Mutations in a minibinder against a GST C-terminal domain-containing protein

The target is a GST C-terminal domain-containing protein from Lichtheimiaceae.

Target sequence: MTNQDTLVNLSHLKLYYFKFNEEISKVYIGRGENLKLFIVDTGIPHEYHQYNWDEWVKIRGDWINNRGYTPGALPAIETADGKLFGLTVPTLRFLSKNLKKYYGNNAIDEHWVDMISDLANDWYADFDPSVWPGDYLPRDVYLEKKRPKHIERLDRFYAAKEGPYALGTEISFADFQVYHMIKEDKMIVLPPHLDAFVRAFEARPNIKKYMEEKKNI

Starting binder sequence: MTVAEFLALPEVQRLMRRIARVVRRIERLRRRGPGHAARVERLKRRARRLNRIFIDGLAEVLAAQGYTPDDLIFFLDFLEFFRELFRVDRE

Co-folded model of the target and the binder:
Amino acid sequence: MTNQDTLVNLSHLKLYYFKFNEEISKVYIGRGENLKLFIVDTGIPHEYHQYNWDEWVKIRGDWINNRGYTPGALPAIETADGKLFGLTVPTLRFLSKNLKKYYGNNAIDEHWVDMISDLANDWYADFDPSVWPGDYLPRDVYLEKKRPKHIERLDRFYAAKEGPYALGTEISFADFQVYHMIKEDKMIVLPPHLDAFVRAFEARPNIKKYMEEKKNI
Amino acid sequence: MTVAEFLALPEVQRLMRRIARVVRRIERLRRRGPGHAARVERLKRRARRLNRIFIDGLAEVLAAQGYTPDDLIFFLDFLEFFRELFRVDRE
Repeated sequence: MTNQDTLVNLSHLKLYYFKFNEEISKVYIGRGENLKLFIVDTGIPHEYHQYNWDEWVKIRGDWINNRGYTPGALPAIETADGKLFGLTVPTLRFLSKNLKKYYGNNAIDEHWVDMISDLANDWYADFDPSVWPGDYLPRDVYLEKKRPKHIERLDRFYAAKEGPYALGTEISFADFQVYHMIKEDKMIVLPPHLDAFVRAFEARPNIKKYMEEKKNI
Repeated sequence: MTVAEFLALPEVQRLMRRIARVVRRIERLRRRGPGHAARVERLKRRARRLNRIFIDGLAEVLAAQGYTPDDLIFFLDFLEFFRELFRVDRE
């Protein structure tokens, strides 16, 4: 490959997401946390830029019209060479491929990771309407009929490998999605394999440091 | 249609005013004590039905402009009306 436009510089990243007010933040973290936790774990130096609506509308227009940013959505990252990448899971996968980490070692591993990734997205798709006003998915229906199925299936996937991560002893990008959902949904009681995963995830050096920094604001 | 044009529609303005009145009534009833719980729940259901109409319309406008569901939640955060409804419904 001789075209430099296909190379990206991961020496520094900018992460872009929304800034929610305190009321919304009490019940909603949002998908930006997927990328935040991932970047923290990699140790790549980064900035985290959060926008209110008026700021985002202006930036979005500029990005679409002048920077070729087709997704028009957040979260997004910017690589050190100024390229923009958006949509949560494609960006996690993109970073994993470029780092040659977080995606296992072969196509079978990749398929396993992709299944977990889709299952975490399915969980988010049920969770999200359950916290909006308007009974889009009634909270009691979600808690009684939907969430237990998501949890039971994911625990079964984590049980199928050596552990503590979904792929086994090595973390993959789908683990960040599962962890985010566990925290987004405020899970206190977990089945054994997901519980072991959370303990291992929070013990990772960079994650542990980040969590301590958030606690001590 | 832009989001500003949608919000300016007379029928949307009327819908927003109706929801706001229901929210204020819920708040007043709660201050008068727990003896109004059934009325509060009926009013919350009414507010939810009206809000669904508002949000579905807004979501269509935002989707037509290329915004995502996350953008919808974020935009609703700026509407003081939505923040008050969200708080009342969640309580």

All structures and binding outcomes here are computed predictions, not laboratory measurements.

Trial 1. Q: Is I to V at position 73 predicted to make the binder bind the target better? A: No, predicted binding is far worse. In the binder's fourth helix, I73 rests against the target's W132, whereas valine meets the target's Y28 instead. Valine is just as branched but one carbon smaller, which suggests that reaching the tryptophan matters. The starting design remains the parent sequence.

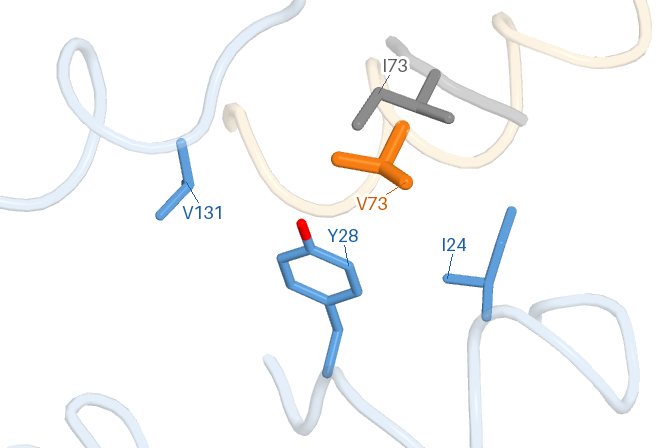
I to V at position 73 near target I24, Y28 and V131, with the old binder laid onto the new pose, the old side chain gray, the new one orange and target residues blue. Only one of the repeated predictions is pictured each time, with dashes for its possible hydrogen bonds; some don't hold up in repeat predictions, and the text doesn't count them.

Trial 2. Q: Does F to V at position 86 weaken or strengthen predicted binding? A: It strengthens it. In the binder's fifth helix, F86 touches the target's I24, V27 and P133. Valine keeps I24 and P133 and trades V27 for W132. Other contacts appear too, including binder F82 against target I24 and a hydrogen bond from the backbone of binder R52 to target Y136. The smaller side chain may let its neighbors settle closer to this nonpolar patch. V86 joins the parent sequence.

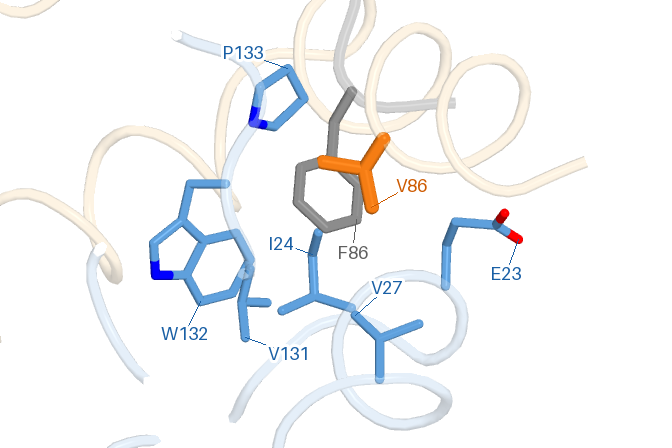
F to V at position 86, among target residues including I24, V27, W132 and P133.

Trial 3. Q: Does F to Q at position 74 reduce predicted binding? A: No, it holds about level. The binder's F74, in the fourth helix, lies against the target's F18, K19, F20, N52 and W53. Glutamine retains most of that packing and hydrogen-bonds to the target backbone at K19 and Y51. The aromatic ring therefore seems dispensable, even among so many aromatic neighbors. With no clear gain, the parent sequence keeps F74.

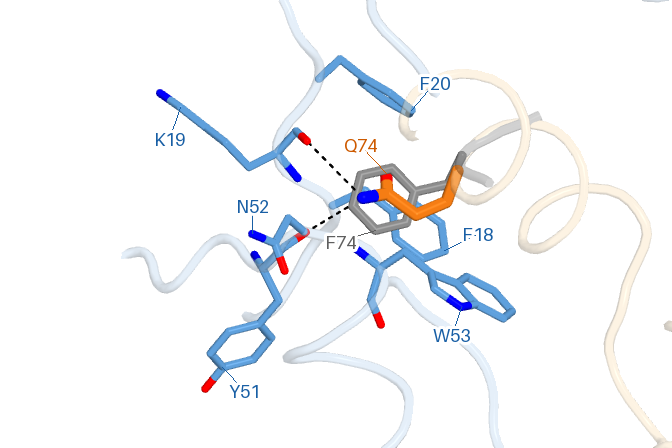
F to Q at position 74, with target F18, K19, F20, Y51, N52 and W53.

Trial 4. Q: Should we expect D to E at position 77 to improve binding? A: No, the variant is predicted to bind worse. The binder's D77, in the fourth helix, hydrogen-bonds to the target's N21 and touches its F20 and I24. Glutamate preserves the charge and hydrogen bonds but leaves I24, while binder R83 loses touch with target N21 and I24. The extra length probably disturbs the local fit. The mutation is dropped.

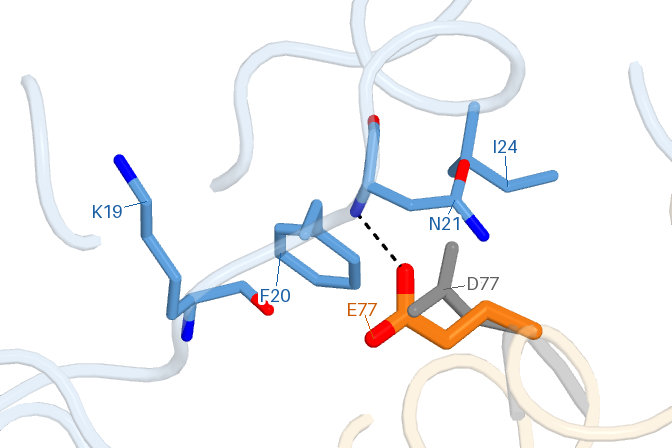
D to E at position 77, beside target K19, F20, N21 and I24.

Trial 5. Q: Does R to I at position 83 weaken or strengthen modelled binding? A: It weakens it. The binder's R83, in the fifth helix, lies along the target's N21, E23 and I24. Isoleucine loses I24, and the hydrogen bonds between binder D77 and target N21 disappear. A long, flexible, positive side chain may suit this partly acidic edge better than a short, greasy one. R83 stays.

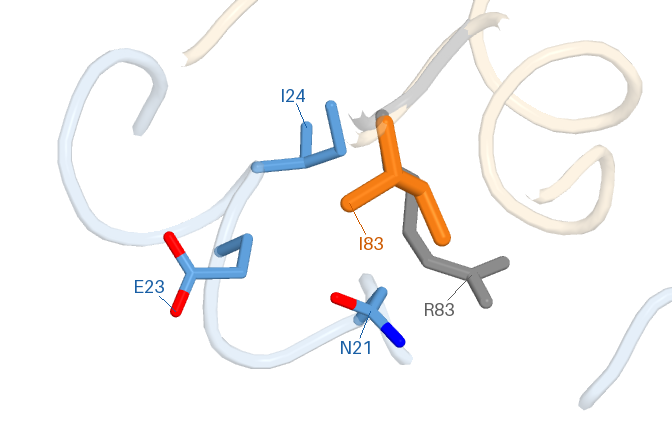
R to I at position 83, beside target N21, E23 and I24.

Trial 6. Q: Is R to Y at position 48 expected to reduce binding? A: Yes, predicted binding falls steeply. From the binder's third helix, R48 contacts the target loop at P133, G134 and D135, forming a salt bridge with the aspartate. Tyrosine cannot supply that positive charge. However, the variant cannot be placed reliably on the target, so its contacts and the cause of the loss are uncertain. The parent sequence keeps R48.

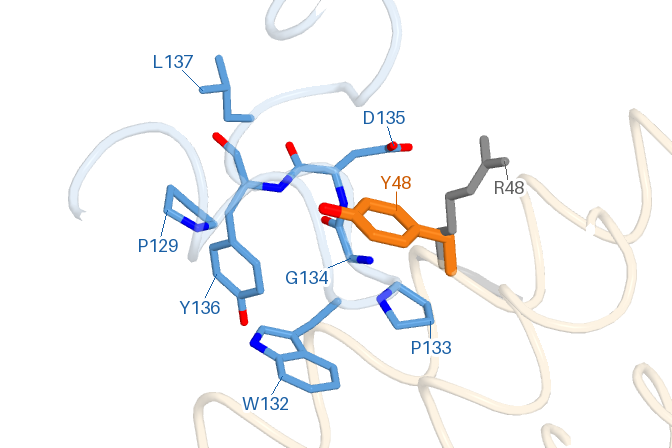
R to Y at position 48, with the variant laid onto the earlier design's pose near target P133, G134, D135 and Y136.

Trial 7. Q: Does R to P at position 83 make for better predicted binding? A: No, it makes it worse. Where the binder's arginine touches target N21, E23 and I24, proline reaches only N21. Proline can also strain a helix, but both replacements at this position lose I24, pointing to insufficient reach as a shared problem. The parent sequence is unchanged.

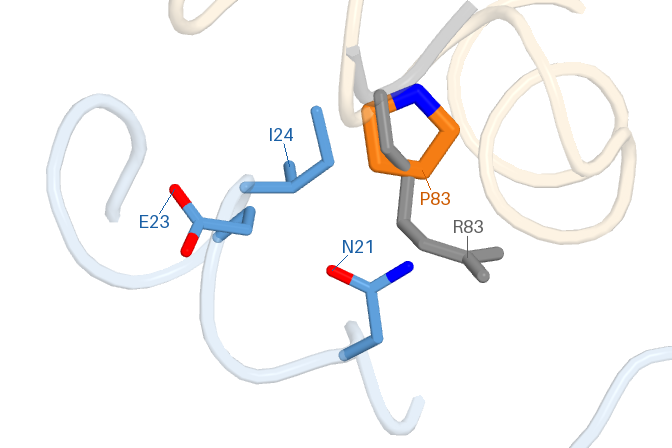
R to P at position 83, with target N21, E23 and I24.

Trial 8. Q: Do N to V at position 51 and F to W at position 75 together weaken or strengthen computed binding? A: They weaken it greatly. The binder's N51, in the third helix, hydrogen-bonds to the backbone of target P133, which valine can only lean against. In the fourth helix, tryptophan touches target W53 as phenylalanine does. Elsewhere, binder R48 loses target P133 and binder V86 loses target W132. The missing hydrogen bond is a plausible cause, but the two mutations cannot be judged separately. Neither is kept.

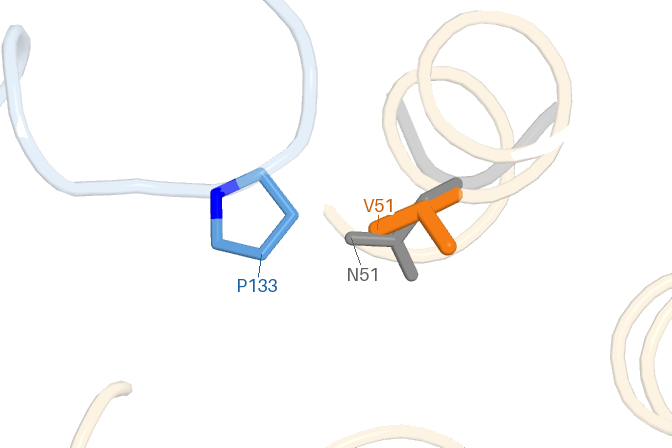
N to V at position 51, beside target P133.

Trial 9. Q: Does N to I at position 51 reduce predicted binding? A: Yes, by a wide margin. Isoleucine lacks the amide with which binder N51 bonds to the backbone of target P133. No dependable arrangement of the complex emerges, so the new contacts are unknown. Still, this mutation comes alone, which supports the idea that the polar side chain matters here. N51 stays.

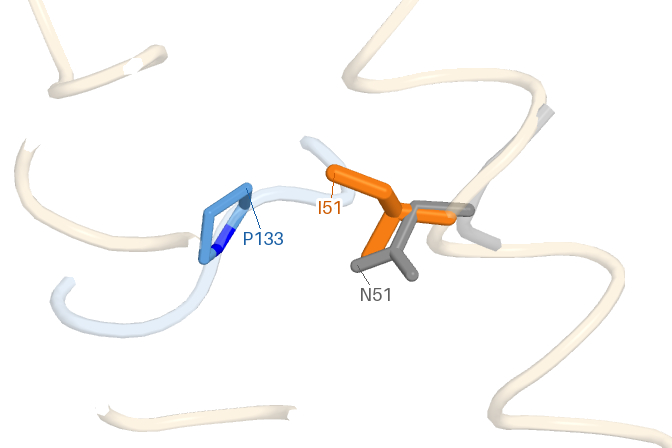
N to I at position 51 near target P133, with the variant laid onto the earlier design's pose.

Trial 10. Q: Is I to M at position 73 predicted to improve binding? A: No, modelled binding is worse. Both side chains touch the target's W132, so the contacts do not explain the difference. Perhaps the stiffer, branched isoleucine fits against the ring better than flexible methionine. The parent sequence keeps I73.

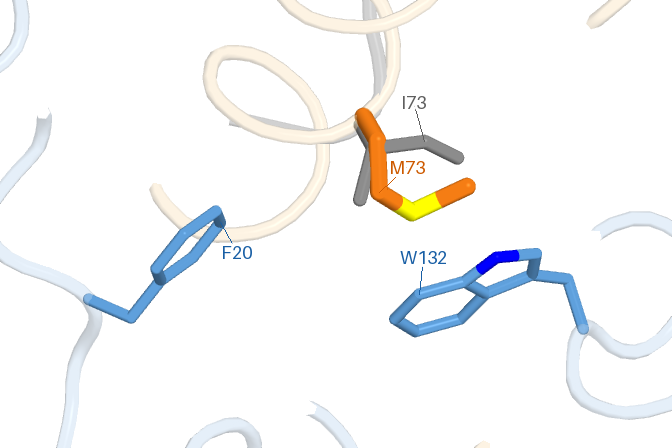
I to M at position 73, with target F20 and W132.

Trial 11. Q: Does P to R at position 69 weaken or strengthen predicted binding? A: It strengthens it. At the start of the binder's fourth helix, P69 has no consistent partner on the target. Arginine forms a salt bridge with the target's D128. The gain probably comes from bringing a long, positive side chain within range of that carboxylate. R69 joins V86 in the parent sequence.

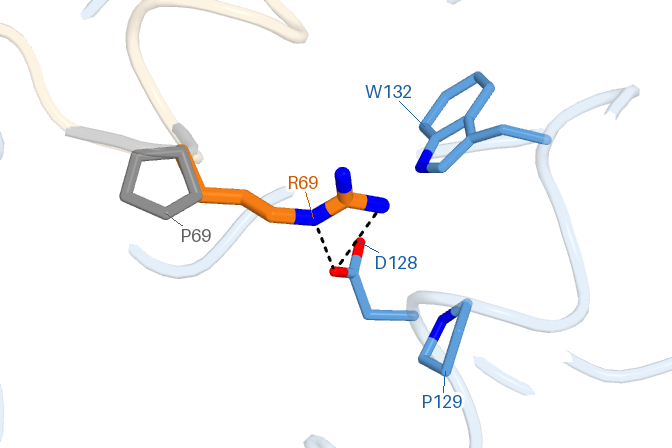
P to R at position 69, near target D128, P129 and W132.

Trial 12. Q: Does L to F at position 85 reduce computed binding? A: Yes, sharply. Either side chain meets target P133 from the binder's fifth helix. With phenylalanine, however, binder R48 loses its contact with P133, binder N51 loses its hydrogen bond there, and binder V86 leaves target W132. The larger ring seems to crowd its neighbors off this loop, and new contacts, such as binder I55 with P133, do not compensate. L85 stays.

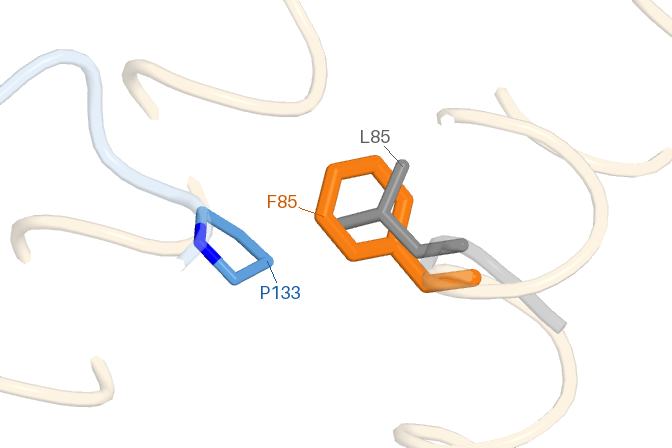
L to F at position 85, beside target P133.

Trial 13. Q: Are Y to D at position 67 and I to R at position 73 expected to make the binder bind better? A: No, predicted binding is far worse. In the parent sequence, loop residue Y67 lies against target W53 and R60, and I73 against target W132. Both mutations put a charge where an uncharged side chain meets a tryptophan, so either could be responsible. The variant's placement is too uncertain to show new contacts, and both are discarded.

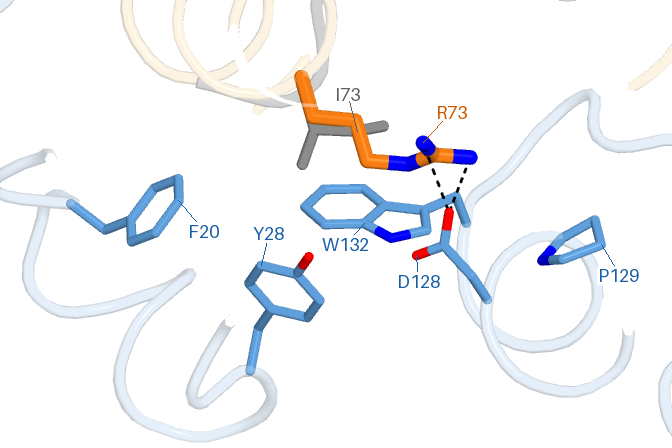
I to R at position 73, with target F20, Y28, D128, P129 and W132.

Trial 14. Q: Does R to Q at position 52 weaken or strengthen modelled binding? A: Neither; it is roughly steady. The binder's R52, in the third helix, hydrogen-bonds to the target backbone at G134 and D135 and also contacts target Y136. Glutamine merely touches G134. Binder R48 loses its salt bridge to target D135, but binder R69 gains one, which may offset the losses. The parent sequence retains R52.

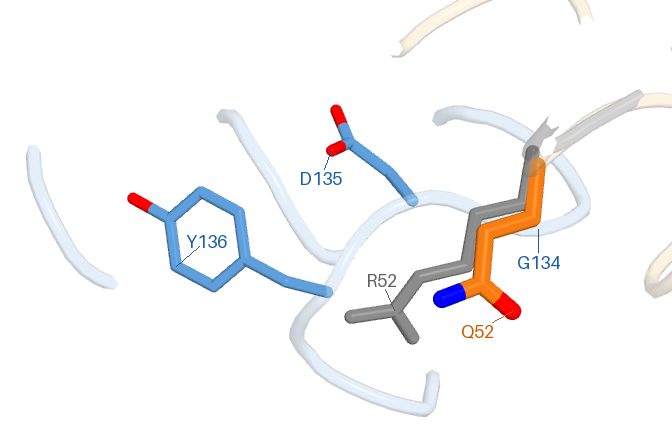
R to Q at position 52, beside target G134, D135 and Y136.

Trial 15. Q: Does D to N at position 77 reduce predicted binding? A: No, it stays about the same. Asparagine gives up the hydrogen bonds to target N21 and the contact with target F20, yet keeps target I24 and adds target W132. Set beside the glutamate result, this suggests that side-chain length and contact with I24 count for more than the charge or those hydrogen bonds. D77 remains.

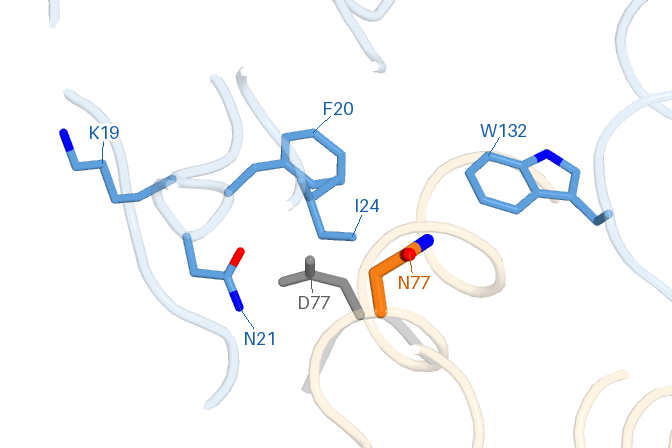
D to N at position 77, with target K19, F20, N21, I24 and W132.

Trial 16. Q: Do N to F at position 51 and V to L at position 86 improve computed binding? A: No, it declines. Phenylalanine replaces the hydrogen bond to target P133 with simple packing, while leucine keeps target I24 and P133 but loses W132. Binder R48 also loses its salt bridge, and binder R52 its hydrogen bonds to target G134 and Y136. Added bulk may unsettle the fit along this loop, though the effect cannot be assigned to one mutation. Neither is carried forward.

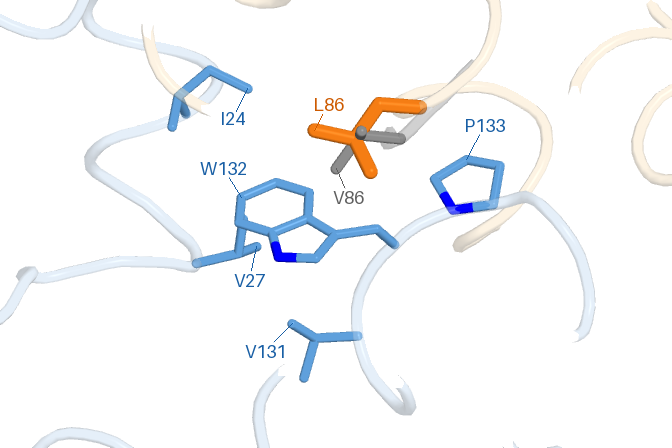
V to L at position 86, among target I24, V27, V131, W132 and P133.

Trial 17. Q: Is R to P at position 90 predicted to reduce binding? A: Yes, severely. Near the end of the binder's fifth helix, R90 touches target V27 and sits close to the similarly charged target R139. Proline removes that possible repulsion but makes no lasting contact, and binder V86 loses target W132 and P133. Lacking a backbone amide hydrogen, proline may distort the helix end that presents V86. R90 stays.

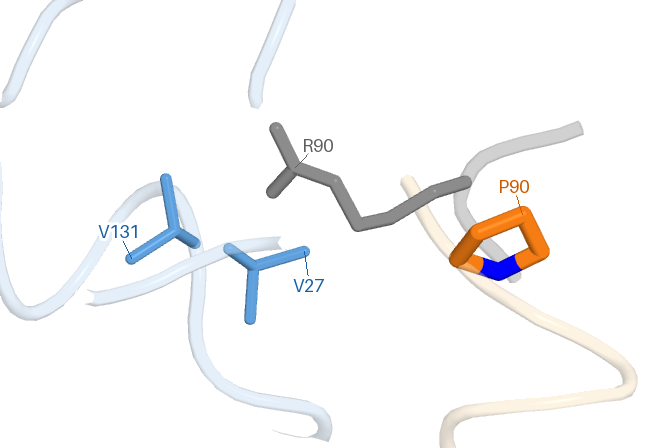
R to P at position 90, near target V27 and V131.

Trial 18. Q: Do F to A at position 74 and F to V at position 75 reduce predicted binding? A: No, they increase it. Alanine keeps target F18 and W53 while giving up K19, F20 and N52, and valine still touches W53. Meanwhile binder V3 gains target W53, binder I55 gains target Y136, and binder D70 hydrogen-bonds to target Y17. Less bulk on the fourth helix may let the binder seat more closely, although the credit belongs to the pair. Both enter the parent sequence.

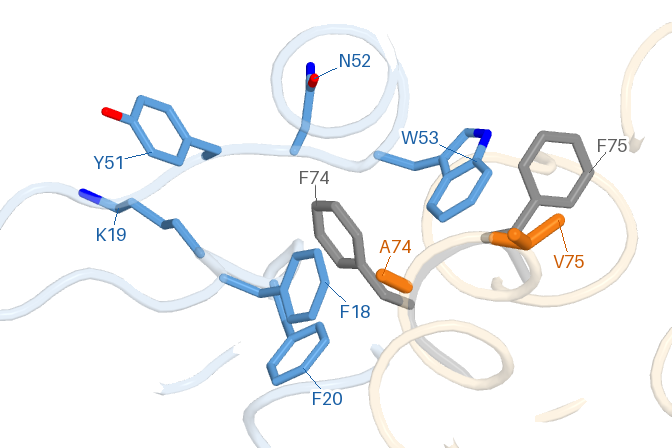
F to A at position 74 and F to V at position 75, with target F18, K19, F20, Y51, N52 and W53.

The best design overall carries R69, A74, V75 and V86. It is predicted to bind far better than the starting design, and its interface is modelled with confidence.

Final binder sequence: MTVAEFLALPEVQRLMRRIARVVRRIERLRRRGPGHAARVERLKRRARRLNRIFIDGLAEVLAAQGYTRDDLIAVLDFLEFFRELVRVDRE

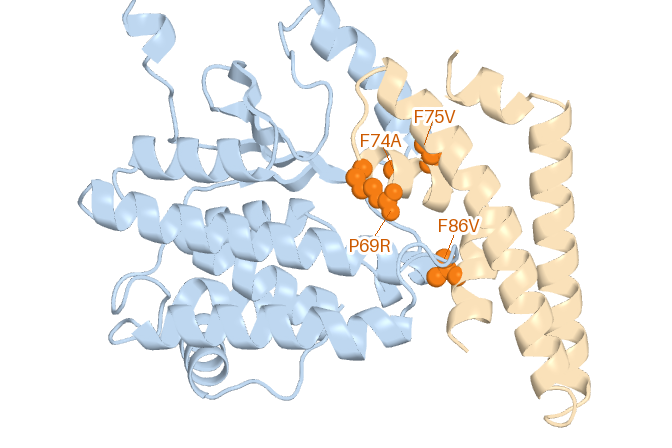
The whole final complex, with the target pale blue, the binder pale orange and the side chains that differ from the start as orange spheres.

What, then, does this target want from a binder? The predictions favor carefully sized nonpolar side chains around the target's W132 and P133: isoleucine at binder position 73, leucine at 85 and valine at 86. They favor polar partners along the same stretch, with binder N51 hydrogen-bonding to the backbone of target P133, and binder R48 and R69 pairing with target D135 and D128. Near the target's N21, E23 and I24, they prefer a short aspartate or asparagine at binder position 77 and a long arginine at 83. Against the target's F18 and W53, the binder's small A74 and V75 together do better than two phenylalanines, while glutamine is tolerated at binder position 74, as it is at 52.

The predictions argue against nonpolar replacements at binder position 51, tyrosine at 48, phenylalanine at 85, a longer acid at 77, isoleucine at 83, and proline at 83 or 90. Even conservative substitutes for binder I73 lower predicted binding, so shape appears to matter here as much as chemical class.